# Editing a nanobody against a helix-turn-helix protein

The target is a helix-turn-helix domain-containing protein from Actinomycetes.

Target sequence: MDELVALYGAGLSIAEVSRKFGIYTRTAAAHLVRRSVSLRQRGLALADTPEAVRLYVSGLTLVEVGLRFGVSQQAVRRAVAAAGVEIRPRGRRAKERLT

Starting nanobody, numbered sequentially along its chain: EVQLVESGGGLVQPGGSLRLSCAASGFKISKYLMSWVRQAPGKGLEWVSYILAGGNYANYADSVKGRFTISRDNSKNTLYLQMNSLRAEDTASYYCARGYYKYGGSGVWGQGTLVTVSS

Here is the predicted structure of the unmutated complex.
């Protein structure tokens, strides 16, 4: 369960950690709350989408962007995809150096 | 079949203007981040601009801010680049692309249109 807390803190959603550990989302949330981990309460604000896109296209992973905004990588994924961004394979950084 | 076709390039004097067009077929540009990139003779690709789906947010390379404007007309499925105050260093082939070009994820590019800025 320490891995569950670490993955959530790295930006994975409750749904993602629940699938990884084969448990219900309520069970994963209960573990996080019992460990005094604050649950992320909302998705990415619409006003933050342009900056999230800028960071993502500049090379940050969905996890890294989520940490910047205090939201899950899935929230970032939904927001940048809604902005028309085609998502890179999971967890991979850009192949080229930023200019 | 997915296709992008650029047009509007040509020879122009420094300080002049051109408007590039990119006609898309096989998909709706309203659903994608769309980009312009350019390649000067003998140089690598340089990102110029992108516009988010929905058409309200655009971003530009520092070298073109204030001079270039990206826009789209979703009813014509066409992307535009208005280029004002052109300089010799803007000489390049200009490509439109679906998505952000650096990652190569989309691979949907036009064949380009040549812009030459010369006295």
């Amino acid at each position: 369960m320490d891995e569950l807390v670490a993955l959530y803190g790295a930006g994975l959603s409750i749904a993602e950690v629940s699938r990884k550990f084969g448990i219900y989302t309520r069970t994963a949330a209960a573990h996080l709350v019992r460990r005094s981990v604050s649950l992320r309460q909302r998705g990415l604000a619409l006003a933050d989408t342009p900056e999230a896109v800028r960071l993502y296209v500049s090379g940050l992973t969905l996890v890294e962007v989520g940490l910047r905004f205090g939201v899950s990588q899935q929230a970032v994924r939904r927001a940048v995809a809604a902005a028309g961004v085609e998502i890179r394979p999971r967890g991979r950084r850009a192949k080229e150096r930023l200019t | 079949e997915v296709q992008l076709v650029e047009s509007g390039g040509g020879l122009v004097q420094p300080g002049g203007s051109l408007r590039l067009s990119c006609a898309a077929s096989g998909f709706k540009i309203s659903k994608y981040l769309m980009s312009w990139v350019r390649q000067a003779p003998g140089k690598g690709l340089e990102w110029v601009s992108y516009i988010l789906a929905g058409g309200n947010y655009a971003n530009y390379a520092d070298s073109v801010k204030g001079r270039f404007t990206i826009s789209r007309d979703n009813s014509k499925n066409t992307l535009y680049l208005q280029m004002n105050s052109l300089r010799a260093e803007d000489t390049a082939s200009y490509y439109c692309a679906r998505g952000y070009y650096k990652y190569g994820g989309s691979g949907v590019w036009g064949q380009g249109t040549l812009v030459t800025v010369s006295s």

All structures and outcomes here come from comparing computed models, not from measurement.

## Asn59→Asp

Binder Asn59, in CDR2, grazes the target's Arg54. The edit is computed to be unfavorable, and the starting design remains the parent, the design on which the next candidate is built. An acid near an arginine might seem attractive, but the model cannot place this candidate reliably, so no contacts explain the result.

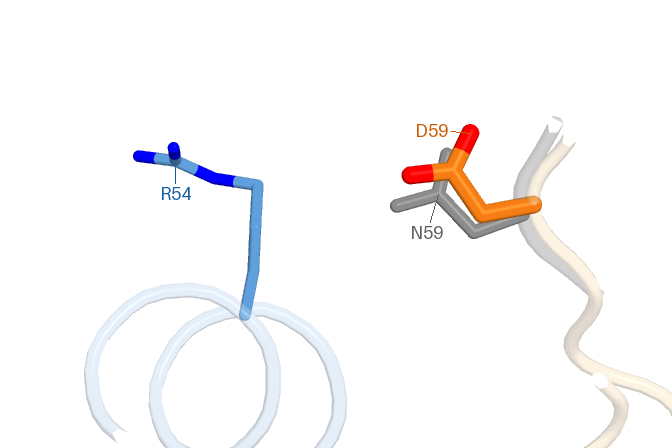
Asn59→Asp beside target Arg54, with the old side chain gray, the new one orange and target residues blue. These views use one predicted model apiece and draw its polar contacts as dashes; a bond that most other predictions lack is treated as absent in the text.

## Tyr57→Phe, Lys102→Gly and Ser106→Ala

Binder Tyr57 rests on target Pro50. In CDR3, Lys102 brushes target Glu96, Arg97 and Leu98, while Ser106 brushes Glu86. The combination is predicted to be neutral and is not kept.

Phe57 still covers Pro50, which suggests that this contact needs no hydroxyl. Gly102 and Ala106 make no steady contact, while binder Tyr100 gains packing on target Val85 and a hydrogen bond to Arg88. A neutral total can hide opposing effects.

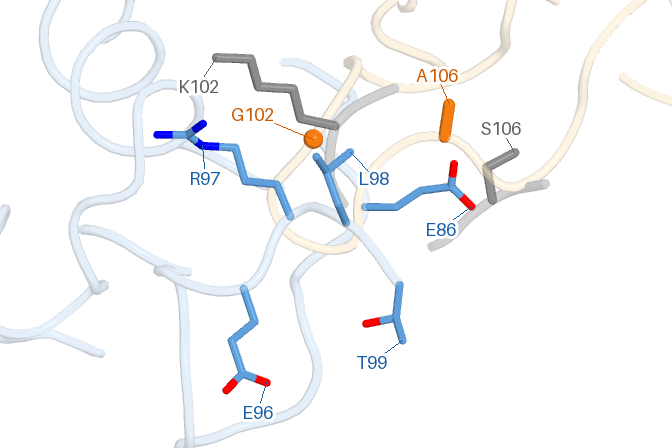
Lys102→Gly and Ser106→Ala with target Glu86, Glu96, Arg97, Leu98 and Thr99.

## Leu52→Tyr, Tyr57→Arg and Tyr100→Thr

Binder Leu52 lies against target Val53 and Ala83, Tyr57 against Pro50, and Tyr100 against Val57. This candidate is far less likely to bind, by the model, and is dropped.

No dependable pose emerges. Adding bulk, introducing charge and removing a ring could each disturb these nonpolar contacts, but their effects cannot be separated.

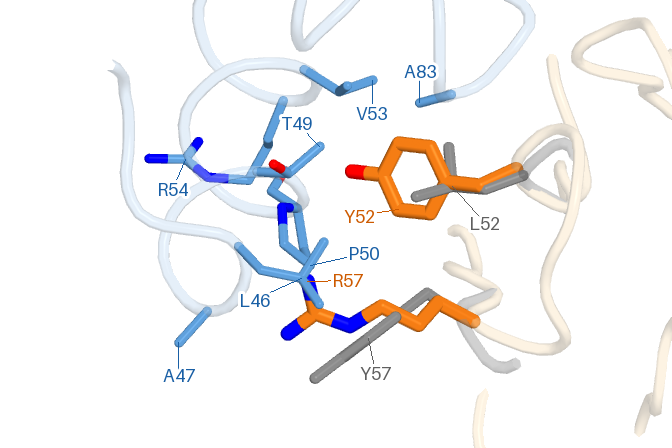
Leu52→Tyr and Tyr57→Arg, overlaid on the parent's pose, near target Pro50, Val53 and Ala83.

## Gly54→Ile, Ala58→Thr and Gly107→Ser

Binder Gly54 and Ala58 in CDR2, and Gly107 in CDR3, have no steady contact with the target. Computed binding goes up, and this candidate becomes the parent.

Ile54 packs against target Thr49 and Ala83, Ser107 hydrogen-bonds to Glu86, and Thr58 stays out of contact. A branched hydrocarbon suits those small helical residues, and a hydroxyl suits a carboxylate. Either could contribute, though the gain belongs to the set.

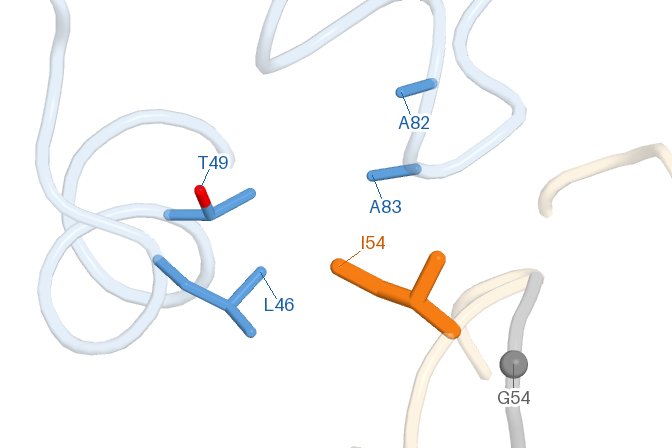
Gly54→Ile with target Leu46, Thr49, Ala82 and Ala83.

## Asn56→Gly

Binder Asn56, in CDR2, does not engage the target. Removing its side chain leaves computed binding about the same, and the parent stays. Gly56 makes no contact either, so this side chain probably matters little to the interface.

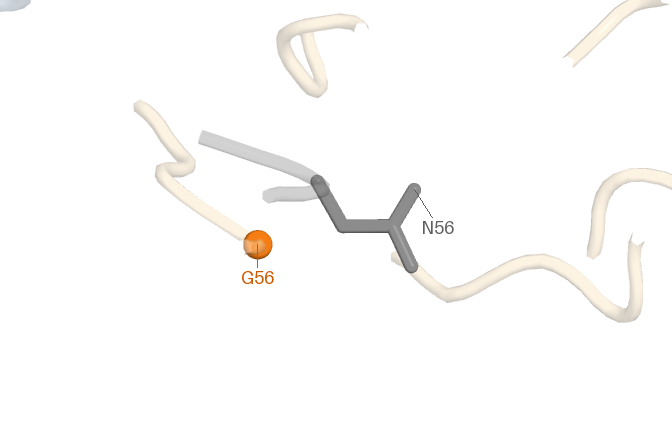
Asn56→Gly, with no target residue near enough to draw.

## Leu52→Glu, Tyr57→Phe and Tyr101→Phe

In the parent, Leu52 touches target Pro50 and Val53, Tyr57 touches Pro50, and Tyr101 in CDR3 has no steady partner. The edits are predicted to be strongly deleterious and are discarded.

The pose becomes uncertain. Glu52 is the main suspect, since burying a carboxylate against nonpolar residues is costly and Phe57 has already appeared in a neutral candidate. It is not tested alone, however.

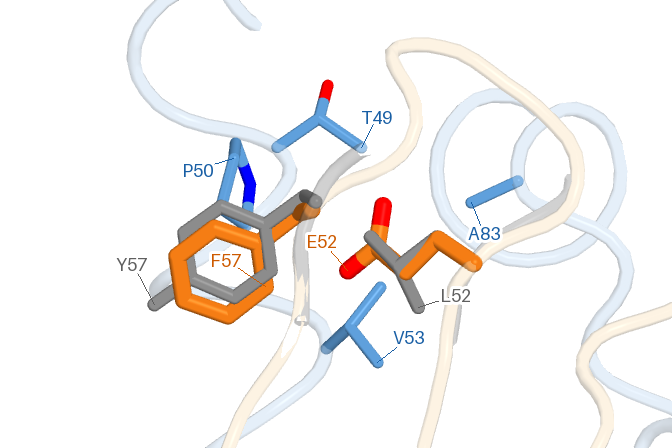
Leu52→Glu and Tyr57→Phe, overlaid on the parent's pose, with target Thr49, Pro50, Val53 and Ala83.

## Gly99→Asn

Binder Gly99, in CDR3, just reaches target Glu86. The edit is expected to hurt, so glycine stays.

Asn99 hydrogen-bonds to the backbone of target Gly84 and Glu86 and packs on Val85 and Glu86, while binder Tyr101 picks up target Val57. However, Tyr100 loses Val57, and Ser107 loses its bond to Glu86. The added side chain seems to rearrange the loop, costing more than its new contacts return.

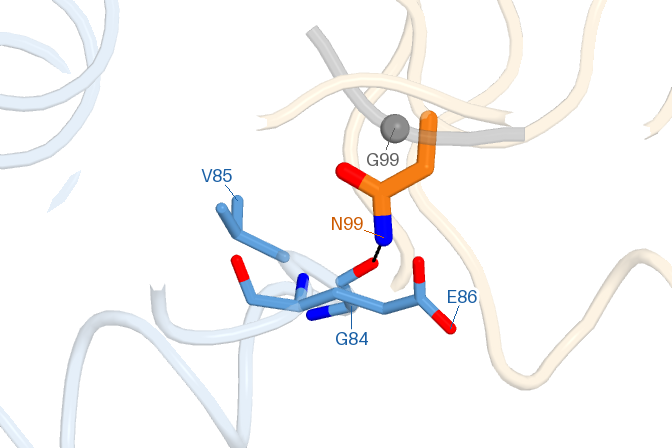
Gly99→Asn with target Gly84, Val85 and Glu86.

## Lys31→Ser, Tyr100→Ile and Tyr103→Met

Binder Lys31, in CDR1, skims target Gly84. Tyr100 now packs on target Tyr56, Val57 and Val85 and hydrogen-bonds to Arg88. Tyr103 lies against target Ser58, Gly59 and Arg88 and bonds to the Ser58 backbone. Computed binding goes down sharply, and the parent is retained.

The model finds no convincing arrangement. Isoleucine and methionine are hydrophobic but offer neither a flat ring nor a hydroxyl, which may explain the combined loss.

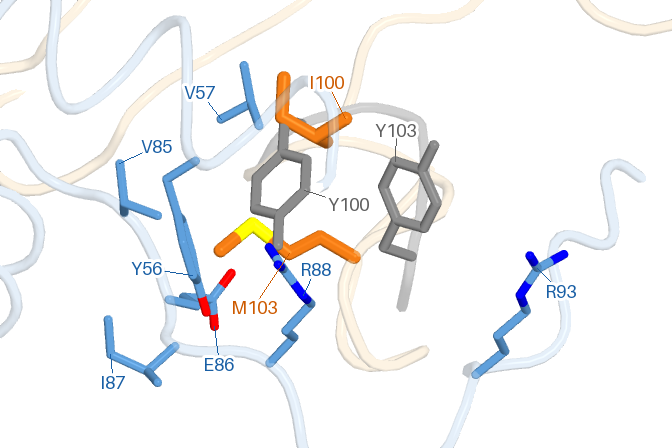
Tyr100→Ile and Tyr103→Met, overlaid on the parent's pose, near target Tyr56, Val57, Val85, Arg88 and Arg93.

## Tyr100→Glu

Binder Tyr100, which spans target Tyr56, Val57, Val85 and Arg88, is here changed alone. The candidate is less likely to bind, by the model, and is set aside.

Glu100 keeps only the Val57 contact and forms no salt bridge with Arg88. The site apparently needs a broad ring across its nonpolar floor more than a complementary charge.

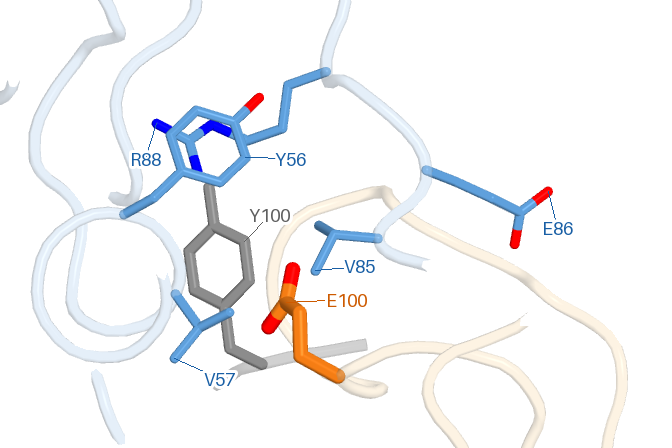
Tyr100→Glu with target Tyr56, Val57, Val85, Glu86 and Arg88.

## Ile29→Val, Ile54→Ala and Tyr101→Gly

Binder Ile54 sits on target Thr49 and Ala83, whereas Ile29 in CDR1 and Tyr101 have no steady target contact. Together the edits are computed to be very unfavorable, and none is kept.

Ala54 only grazes target Ala82 and Ala83, and Val29 and Gly101 remain out of contact. Lost packing at 54 is a plausible cause, but the other edits could also unsettle their loops.

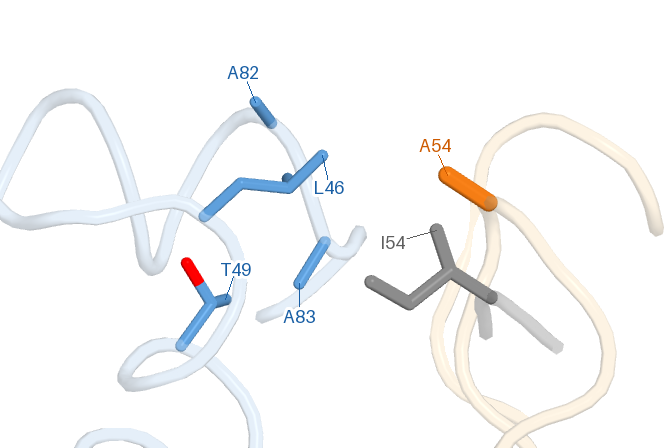
Ile54→Ala with target Leu46, Thr49, Ala82 and Ala83.

## Tyr101→Asn

Binder Tyr101 has no lasting contact with the target. Replacing it is predicted to be deleterious, so the parent stands.

Asn101 makes no contact either. Binder Lys102 gains target Leu98, but Tyr50 loses Val57 and Ser107 loses its bond to Glu86. Tyr101 may therefore support the binding surface indirectly.

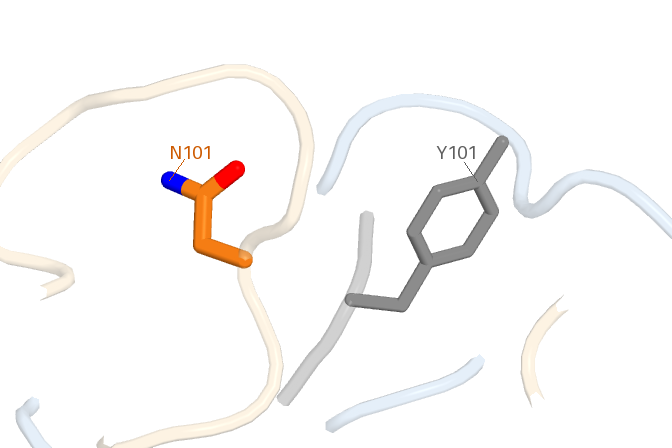
Tyr101→Asn, with the parent laid onto the new pose and no target residue near enough to draw.

## Lys102→Gly

Binder Lys102 makes only glancing contact with target Glu96. On its own, this edit is expected to help, and the candidate becomes the parent.

Gly102 also just brushes Glu96, so contacts do not explain the gain. Glycine may ease a turn in CDR3, or it may help to remove positive charge near the target's basic tail.

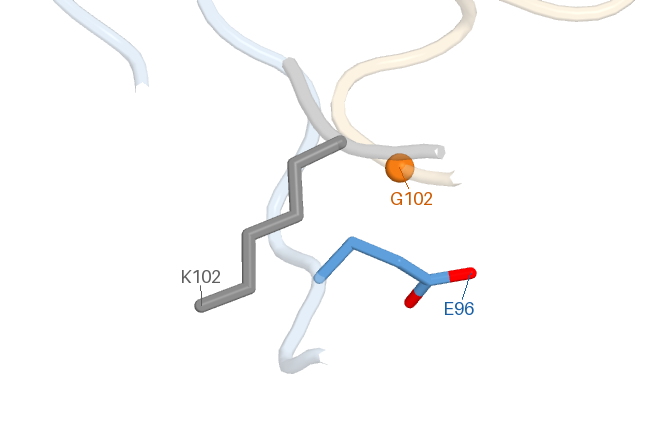
Lys102→Gly beside target Glu96.

## Lys31→Leu, Gly99→Leu and Tyr100→Arg

Binder Lys31 and Gly99 lightly touch target Gly84 and Glu86, respectively, while Tyr100 holds Tyr56, Val57, Val85 and Arg88. The set is expected to hurt badly and is not carried forward.

No reliable pose results. Leu99 may crowd the loop, and Arg100 would bring positive charge toward target Arg88. Both ideas fit the earlier single edits at these positions, without showing which matters more.

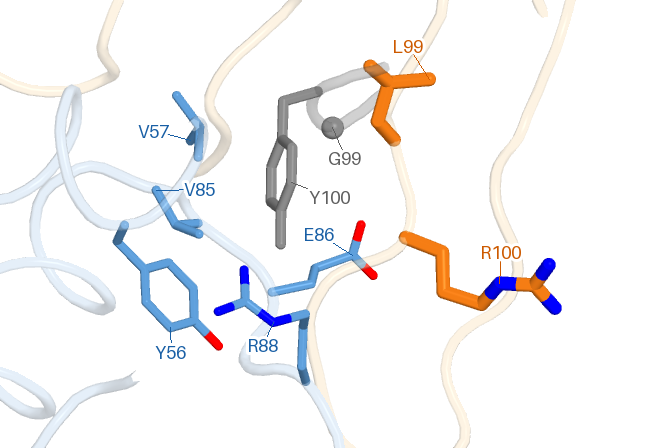
Gly99→Leu and Tyr100→Arg, overlaid on the parent's pose, with target Tyr56, Val57, Val85, Glu86 and Arg88.

## Ile54→Trp, Gly102→Lys and Gly104→Ile

Binder Ile54 packs against target Thr49 and Ala83, while Gly102 and Gly104 in CDR3 skim Glu96 and Ala94, respectively. Computed binding goes down steeply, leaving the parent in place.

Trp54 keeps the old contacts and adds target Leu46. Lys102 meets Ala94, binder Val37 meets Leu98, and Ile104 finds no partner. Meanwhile, Tyr103 loses its packing on target Ser58 and Gly59 and its backbone hydrogen bond. Restoring Lys102 undoes a favorable edit, and replacing both glycines around Tyr103 may displace it, so Trp54 cannot be judged separately.

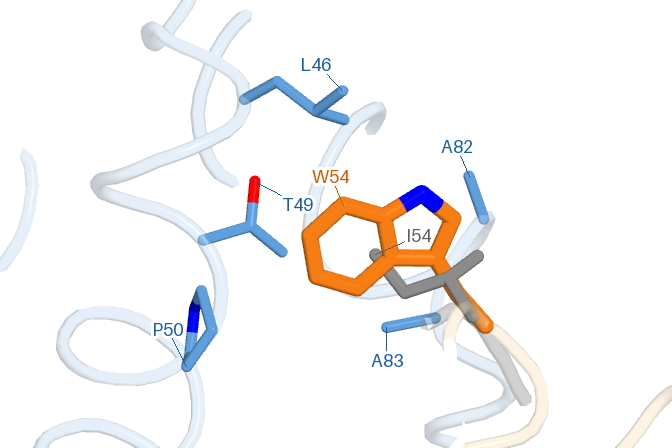
Ile54→Trp with target Leu46, Thr49, Pro50, Ala82 and Ala83.

## Ser106→Ala

Binder Ser106 has no steady partner on the target in this parent. The edit is predicted to be beneficial, and the candidate becomes the parent.

Ala106 merely grazes target Arg97, which hardly explains the gain. Removing an unneeded hydroxyl may help CDR3 settle. This edit and Lys102→Gly both appeared in the earlier neutral set, so Tyr57→Phe or the different parent may have masked their value.

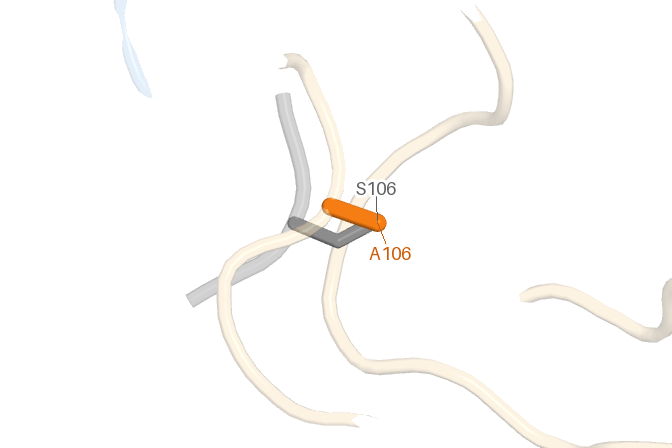
Ser106→Ala, with no target residue near enough to draw.

## Tyr57→Ser, Tyr103→His and Gly104→Thr

Binder Tyr57 covers target Pro50, and Gly104 brushes Lys95. Tyr103 packs on target Ser58, Gly59 and Arg93 and hydrogen-bonds to the Ser58 backbone. The combination is computed to be unfavorable and is not adopted.

Ser57 still touches Pro50. His103 contacts target Gly59, Ala94 and Glu96 but lacks the backbone bond. Thr104 moves against Tyr56 and Val57, while binder Tyr100 loses Val85 and its bond to Arg88. CDR3 appears to trade established contacts for poorer ones, though no single edit can be blamed.

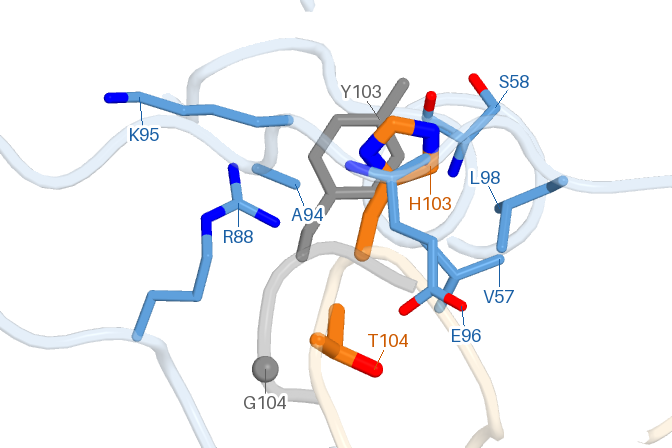
Tyr103→His and Gly104→Thr near target Val57, Ser58, Arg88, Ala94 and Glu96.

## The final design

The best design carries Gly54→Ile, Ala58→Thr, Lys102→Gly, Ser106→Ala and Gly107→Ser. It is far more likely to bind than the start, by the model, although confidence in its interface is only moderate.

Final sequence: EVQLVESGGGLVQPGGSLRLSCAASGFKISKYLMSWVRQAPGKGLEWVSYILAIGNYTNYADSVKGRFTISRDNSKNTLYLQMNSLRAEDTASYYCARGYYGYGGASVWGQGTLVTVSS

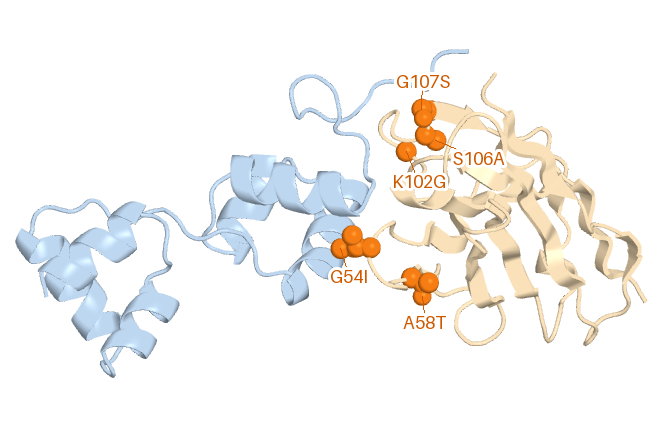
The final complex, with the target pale blue, the binder pale orange and side chains that differ from the start as orange spheres.

## What this target wants

The predictions favor nonpolar cover for the target's helices. Binder Tyr50 lies on Val53 and Val57, Leu52 on Val53 and Ala83, Ile54 on Thr49 and Ala83, and Tyr57 on Pro50. Medium-sized aliphatic side chains at 52 and 54 and a ring at 57 fit best among those tried, though the evidence comes from grouped edits.

Polar contacts anchor the neighboring stretch. The backbones of binder Leu33 and Ala53 hydrogen-bond to those of target Gly84 and Ala83, respectively. Target Glu86 receives a salt bridge from Arg98, a hydrogen bond from Ser107 and packing from Tyr32. Further along, framework Trp109 rests on target Arg97.

In CDR3, the predictions favor tyrosine at 100, spanning the target's nonpolar patch and reaching Arg88, and at 103, bonding to the Ser58 backbone. They also favor keeping Tyr101, with glycine at 99, 102 and probably 104, and alanine at 106. They argue against Asp59, against charge at 100 and probably 52, and against new contacts that displace the CDR3 tyrosines.